The residue to look at first on this target is a phenylalanine in a surface loop. It has a leucine just before it, an asparagine just after it, and another phenylalanine three positions earlier. The target is a flavodoxin from an unclassified Spirochaetota bacterium, and flavodoxins are small electron carriers that hold a flavin cofactor. The binder is a 70-residue minibinder made of three helices.

Everything below, structures and outcomes alike, was computed; nothing here was measured at the bench.

Target: MNARVAYYSATGNTRKVAAAIASAVGADAVDIASYVPDSAPVDVLFIGAAVYATHDHGVHKTVKDFIAGLDPESVKRAAIFSTGFIQSEATAMLRGLLTGRGIPVAEESFFCLGRFALFNLGHPNAKDLEAAAAFGKEALGNATR

Starting binder: GDAYAEALIAFLRKMMELPVSESDEAKIRRIFAAQPSPKAKRKVGAEIVRELDKGELTLDEVLNEVLAAQ

Computed backbone of the complex, before any changes:
């Protein structure tokens, strides 16, 4: 099984979660801006978004552009993770963007709180990162034939 | 002023990209000044952002609702 982890992170929270997933599945975590597709299709592409509510449920343009540019033949399955100030409808939007590209999306997704200044202090915490690792392993395991 | 109020104002402007007027700032500071503890401040900050995420009310309307509940 071949996995890749690509993320957008404004304040570092999503990067921490991406690193925990990548470590759990034996992959590297890369910023979306640095993502270069492999010559062979990836079995699971983990896509991480930092979400800041209101317009487009806080899904940043960088993430939308990344998904719009994905070759559906290069990704067998996507798995969504995110961090934010509060939980939002961003996962549903990201799922719609991916399925609209013809990319199957794992039924389960992962979200945890991310710190902003005095809000959500300590997040992502150890339990969040442990849960992110478990999410990664489960998503990769479910893609195994 | 109140560090939580200033942090919320910064979040609204920078991360949510909302216009935050001087009147909105004053309302936010008044809301946070009325909170009895750091935990209460964190809770009300999360409530404000959650209501804005629903997309049904403007910032001014959300702040007025919170002030009215005090």
């Amino acid at each position: 099984m071949n996995a890749r982890v690509a993320y957008y992170s404004a304040t570092g929270n999503t990067r921490k979660v991406a690193a925990a997933i990548a470590s759990a599945v034996g992959a590297d975590a890369v910023d979306i801006a640095s993502y270069v597709p492999d010559s062979a299709p990836v079995d699971v592409l983990f896509i991480g978004a930092a979400v800041y509510a209101t317009h487009d449920h806080g899904v940043h343009k960088t993430v939308k552009d990344f998904i719009a540019g994905l070759d559906p033949e290069s990704v067998k399955r996507a798995a969504i993770f995110s961090t934010g100030f509060i939980q939002s409808e961003a996962t549903a939007m990201l799922r719609g963007l991916l399925t609209g590209r013809g990319i199957p999306v794992a039924e389960e997704s992962f979200f945890c709180l991310g710190r902003f200044a005095l809000f959500n202090l300590g997040h992502p915490n150890a339990k969040d990162l442990e849960a992110a690792a478990a999410f990664g392993k489960e998503a990769l395991g479910n893609a195994t034939r | 002023g109140d560090a939580y109020a200033e942090a919320l104002i910064a979040f609204l402007r920078k991360m949510m990209e909302l216009p935050v007027s001087e009147s909105d700032e004053a309302k936010i500071r008044r809301i946070f000044a009325a909170q009895p503890s750091p935990k209460a401040k964190r809770k009300v900050g999360a409530e404000i952002v959650r209501e804005l995420d629903k997309g049904e009310l403007t910032l001014d309307e959300v702040l007025n609702e919170v002030l009215a509940a005090q």

The phenylalanine is F119, and its neighbors are F116, L118 and N120. Around them sit Y52, A53 and T54 on one loop, and F85, I86 and S88 on another. The site is therefore greasy and rich in aromatics, with polar groups among them. In the starting design, helix 1 of the binder covered much of it: Y4, A7 and L8 lay on F119, F11 reached F85 and F116, and M15 and M16 covered the Y52 to T54 stretch. F32 on helix 2 also touched F119, while V49, R50 and D53 on helix 3 met the I86 side. Each candidate below carried one or two edits and was compared with the incumbent, meaning the best design at that point.

## Candidate 1: F11D

F11 sits mid-way along helix 1 of the binder, where its ring lay against the target's F85 and F116. The edit put a short, negatively charged aspartate there.

Modelled verdict: impaired binder. The starting design stayed the incumbent. With D11, the model no longer settled on a trustworthy placement, so there are no new contacts to read. The likely reason is that a charged side chain is a poor partner for two phenylalanines.

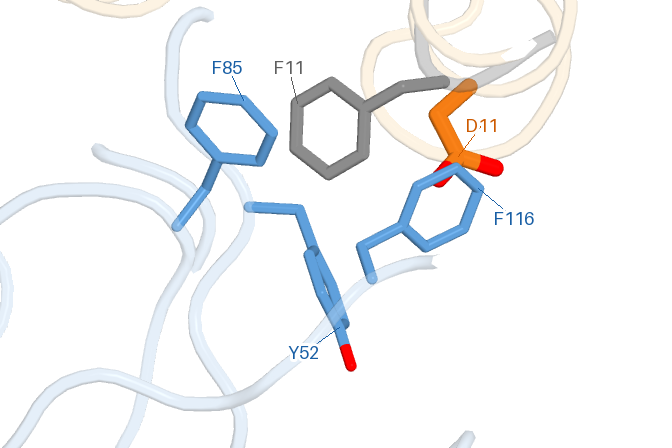
Close-up of F11D laid onto the earlier design's pose, with the old side chain in gray, the new one in orange, and the target's Y52, F85 and F116 in blue. Dashes in these pictures mark polar contacts in a single prediction; the description keeps to bonds found in a majority of the models.

## Candidate 2: R42W

R42 is on helix 3 of the binder, at the edge of the F119 loop. It only grazed L118 and F119. The edit swapped this long, positively charged residue for the largest aromatic one.

Against the target, the R42W variant was predicted to perform far worse than the incumbent, so it was dropped. Its placement was uncertain too. An aromatic next to F119 sounds appealing on paper, but tryptophan's bulk was probably hard to fit at this position.

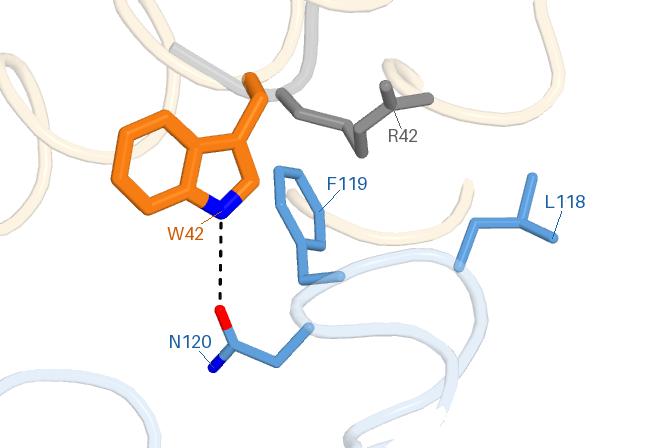
Close-up of R42W beside the target's L118, F119 and N120.

## Candidate 3: A10G

A10 is on helix 1, next to F11, and made slight contact with the target's F116. The edit removed its only side-chain carbon.

The model's annotation: A10G makes the binder bind the target far worse. The incumbent was unchanged. No reliable pose came back, so the contacts can't show what failed. Glycine is known to loosen helices, and that may matter more here than the small contact lost.

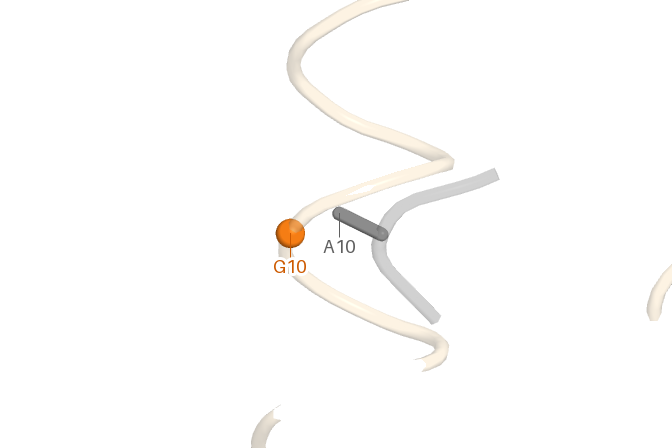
Close-up of A10G, with no target residue close enough to be drawn.

## Candidate 4: A26R

A26 is on helix 2 of the binder and had no lasting contact with the target. The edit replaced a small, neutral residue with a long, positively charged one.

When A26R was introduced, the predicted complex was essentially no different, and the edit was not carried forward. R26 found no lasting contact either. That fits a position outside the interface, where even a large change in size and charge has little to act on.

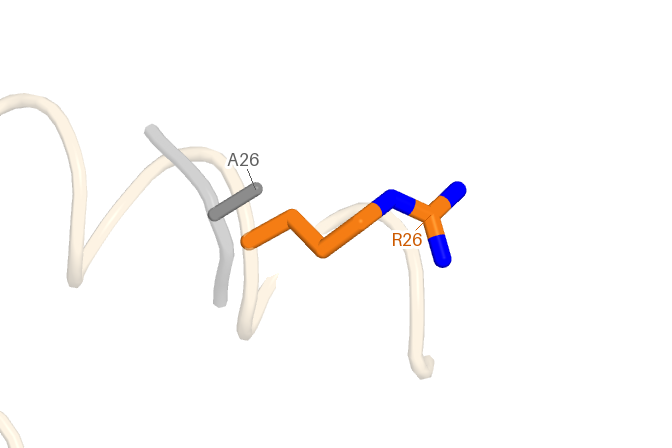
Close-up of A26R, with no target residue close enough to be drawn.

## Candidate 5: R42Q

This edit returned to position 42 on helix 3, where the incumbent still had the arginine that grazed L118 and F119. Glutamine is shorter and uncharged, but still polar.

Modelled verdict: improved binder, by a large margin. R42Q became part of the new incumbent. Q42 lay against F119, and its side chain hydrogen-bonded to the backbone of L118. A plausible reading is that glutamine is polar enough to bond with the loop without bringing a charge to a greasy neighborhood.

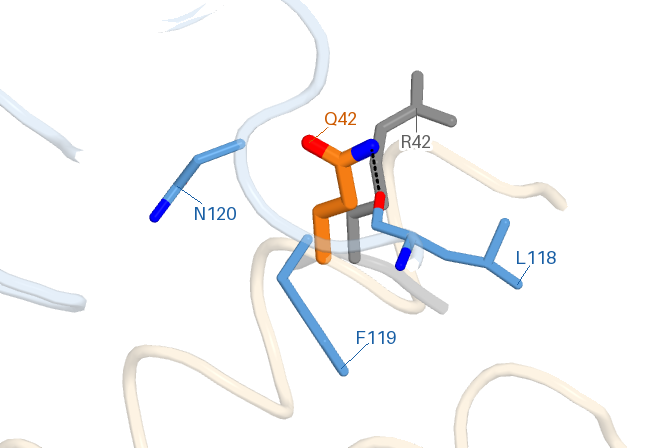
Close-up of R42Q with the target's L118, F119 and N120.

## Candidate 6: Y4W + A46T

Two edits came together. Y4, near the start of helix 1, lay on the target's L118 and F119, and became the larger aromatic tryptophan. A46, on helix 3, lightly touched F85 and I86, and became threonine, which is slightly bigger and polar.

Against the target, this pair was predicted to perform better than the incumbent, and both edits were kept. W4 touched the same two residues as Y4 had, and T46 touched its neighbors as lightly as before. Binder residue R50 now rested on I86. More aromatic surface over L118 and F119 may have helped, but the edits were not tested apart, so neither can take the credit.

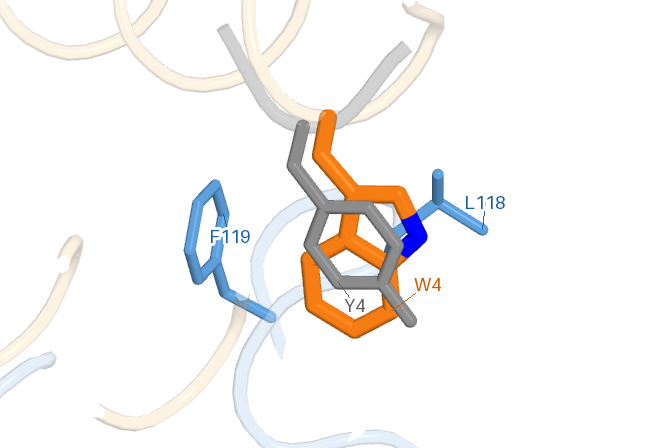
Close-up of Y4W with the target's L118 and F119.

## Candidate 7: F32L + D53N

Again there were two edits. F32, on helix 2, lay against the target's F119 and became leucine, which is greasy but not aromatic. D53, on helix 3, touched A53 and I86 and became asparagine, which is similar in size but uncharged.

The model's annotation: F32L + D53N makes the binder bind the target worse. Neither edit was carried forward. L32 lost its steady hold on F119, while N53 kept both of its neighbors. The lost aromatic contact is the visible change, though the removed charge could also have contributed.

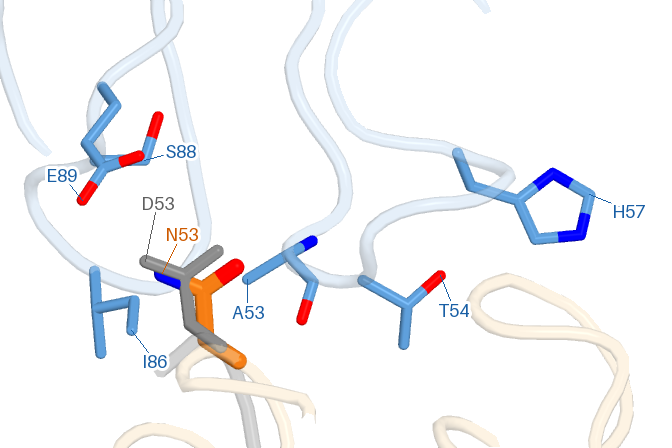
Close-up of D53N with the target's A53, T54, H57, I86, S88 and E89.

## Candidate 8: W4R

W4 covered the target's L118 and F119 from helix 1. The edit replaced its aromatic rings with a long, positively charged chain.

When W4R was introduced, the predicted complex was weaker, so W4 stayed. R4 still touched both L118 and F119, which means the list of contacts doesn't explain the drop. The likely difference is in their quality, since a charged chain is a less natural partner for a greasy patch than an aromatic one.

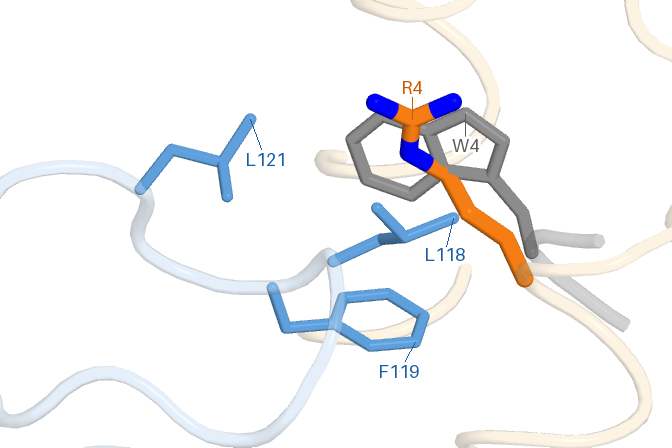
Close-up of W4R with the target's L118, F119 and L121.

## Candidate 9: F11I

In the incumbent, F11 touched the target's Y52, F85 and F116. The edit kept the position greasy but replaced the ring with a smaller, branched side chain.

Modelled verdict: badly impaired binder. F11 was retained. I11 still met F85 and F116 and picked up F119, but it lost Y52, and neighboring A10 came away from F116. Greasiness alone seems not to be enough here; the size and aromatic character of phenylalanine probably matter.

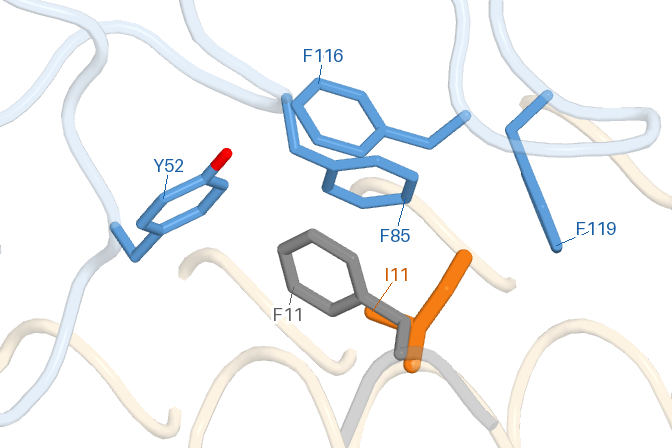
Close-up of F11I with the target's Y52, F85, F116 and F119.

## Candidate 10: W4L

Position 4 was edited again, starting from the same W4 that lay on L118 and F119. Leucine is greasy like tryptophan, but much smaller and without a ring.

Against the target, the W4L variant was predicted to perform far worse than the incumbent, and it was set aside. No dependable pose was returned. The inference is that this spot needs a broad aromatic surface, which leucine can't supply.

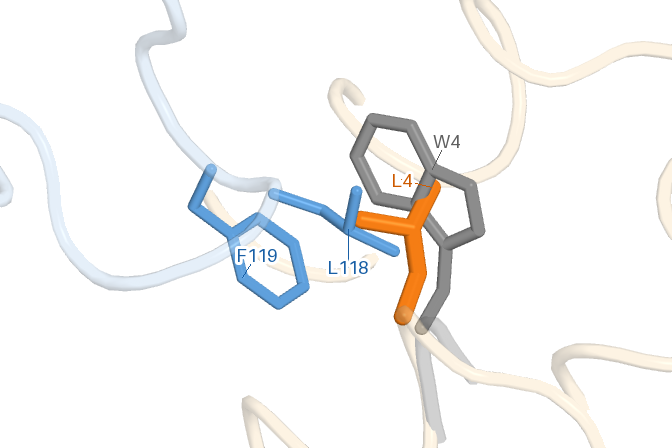
Close-up of W4L laid onto the earlier design's pose, with the target's L118 and F119.

## Candidate 11: Q42L

By this point Q42 touched F119 and hydrogen-bonded with N120, including that residue's backbone. Leucine is of similar size but can't form hydrogen bonds through its side chain.

The model's annotation: Q42L makes the binder bind the target far worse. Q42 remained. The placement became unreliable, so no new contacts can be described. Losing the hydrogen bonds to N120 is the most likely cause.

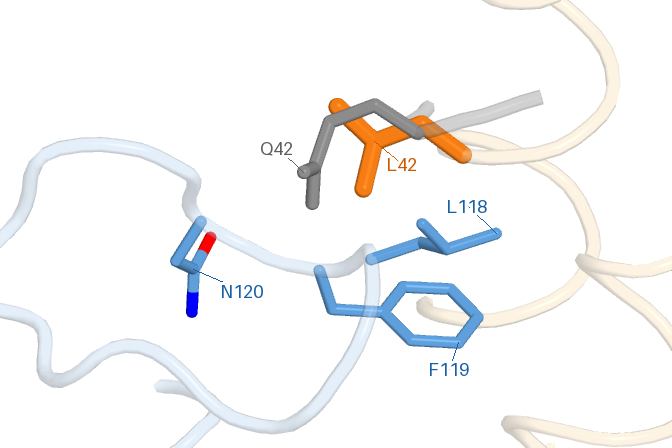
Close-up of Q42L with the target's L118, F119 and N120.

## Candidate 12: A10M

A10 touched the target's F116 from helix 1. The edit offered a much longer, flexible, greasy side chain.

When A10M was introduced, the predicted complex was about as tight as before, and the incumbent kept its alanine. M10 also met F116 and nothing new. The extra length seems to be tolerated without adding anything useful.

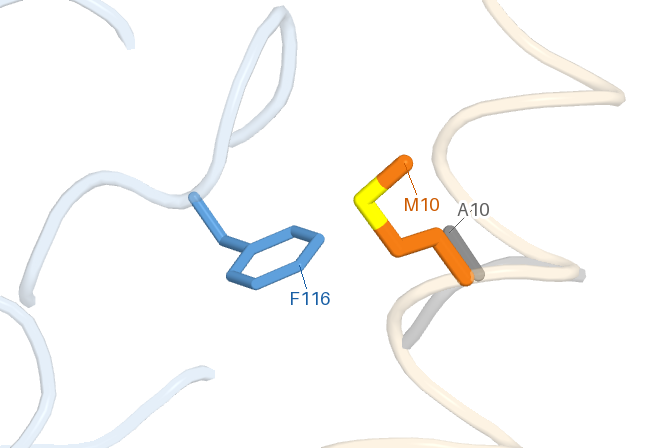
Close-up of A10M with the target's F116.

## Candidate 13: R50I

R50, on helix 3, lay along the target's I86. The edit replaced a long, charged residue with a compact, greasy one, which on paper resembles its partner.

Modelled verdict: severely impaired binder. R50 stayed. The pose was no longer trustworthy, and the earlier contact with I86 doesn't explain so large a loss. Arginine's length or charge may matter here, but that is a guess.

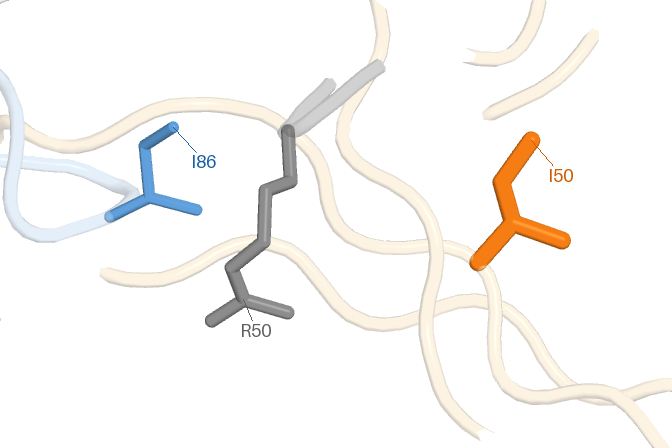
Close-up of R50I laid onto the earlier design's pose, with the target's I86.

## Candidate 14: A7Q + D53M

A7, on helix 1, sat against the target's F119 and became the longer, polar glutamine. D53, on helix 3, touched A53 and I86 and became methionine, which is greasy and uncharged.

Against the target, this pair was predicted to perform far worse than the incumbent, and neither edit was kept. Q7 actually touched more, reaching A117 and L118 as well as F119, and binder residue L18 gained T54. M53 kept I86 but lost A53. More contacts did not mean a better prediction, and the pair can't show which edit did the damage.

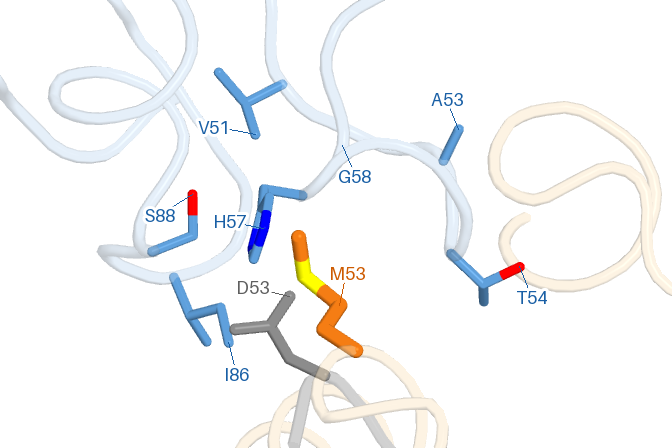
Close-up of D53M with the target's V51, A53, T54, H57, G58, I86 and S88.

## Candidate 15: M15E

M15, near the end of helix 1, lay on the target's Y52 and F116. The edit exchanged a greasy side chain for a negatively charged one.

The model's annotation: M15E makes the binder bind the target better. It was carried forward. E15 touched T11 and F116, and its backbone hydrogen-bonded to H55. Nearby, M16 took up contact with Y52, while D53 hydrogen-bonded to S88 and to the backbone of A53. The gain probably reflects this richer set of polar contacts, since the glutamate's own charge has no clear partner in the model.

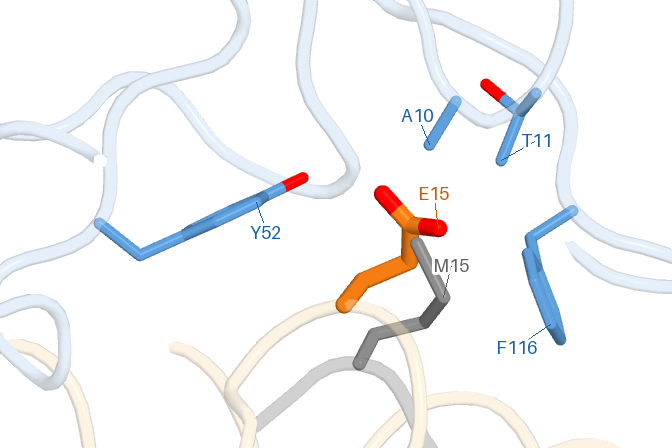
Close-up of M15E with the target's A10, T11, Y52 and F116.

## Candidate 16: Q42W + T46V

Q42 touched F119 and hydrogen-bonded with N120, and became tryptophan. T46, on the same helix, brushed F85 and I86, and became valine, which is similar in size but greasy.

When this pair was introduced, the predicted complex was far weaker, and the incumbent stood. W42 kept F119 but lost the hydrogen bonds to N120. V46 settled on F85, and binder residues E17 and D53 gained H60 and Y52. Those additions did not make up the difference. The lost polar contacts are the likeliest cause, although T46V was not tested alone.

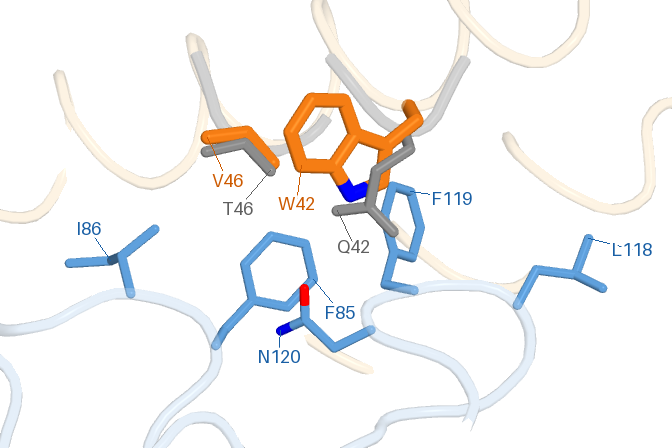
Close-up of Q42W + T46V with the target's F85, I86, L118, F119 and N120.

## The final design

The overall best was the candidate 15 design, which carries Y4W, M15E, R42Q and A46T. It was predicted to bind far better than the starting design, with a confidently modelled interface.

Final binder: GDAWAEALIAFLRKEMELPVSESDEAKIRRIFAAQPSPKAKQKVGTEIVRELDKGELTLDEVLNEVLAAQ

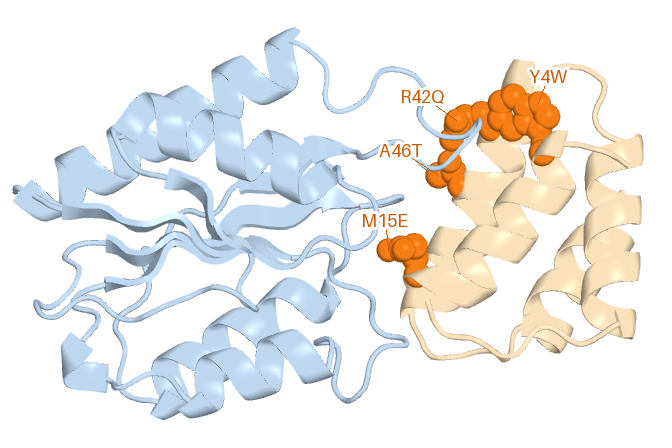
The whole final complex, with the target in pale blue, the binder in pale orange, and the side chains that differ from the start as orange spheres.

## What this target wants from a binder

The predictions favor large aromatics on helix 1 facing the phenylalanine-rich loops. Position 11 wants phenylalanine: aspartate and isoleucine both lost ground. Position 4 wants a broad aromatic, since arginine and leucine both did worse than tryptophan. Tryptophan's edge over tyrosine is less certain, because it arrived with A46T.

Position 42 wants a polar, uncharged side chain that can hydrogen-bond with the L118 to N120 stretch. Glutamine beat arginine clearly, leucine failed, and tryptophan fared badly both alone and paired with T46V. Position 15 favored glutamate over methionine, and position 50 favored arginine over isoleucine, for reasons the contacts leave open.

Position 10 accepts alanine or methionine but not glycine, and position 26 appears free to vary. Keeping F32, A7 and D53 is the cautious choice, as edits there did worse but only in pairs. Above all, avoid charge or small greasy side chains where an aromatic meets the phenylalanines, avoid giving up the hydrogen bonds at position 42, and don't take a longer list of contacts as a sign of a better binder.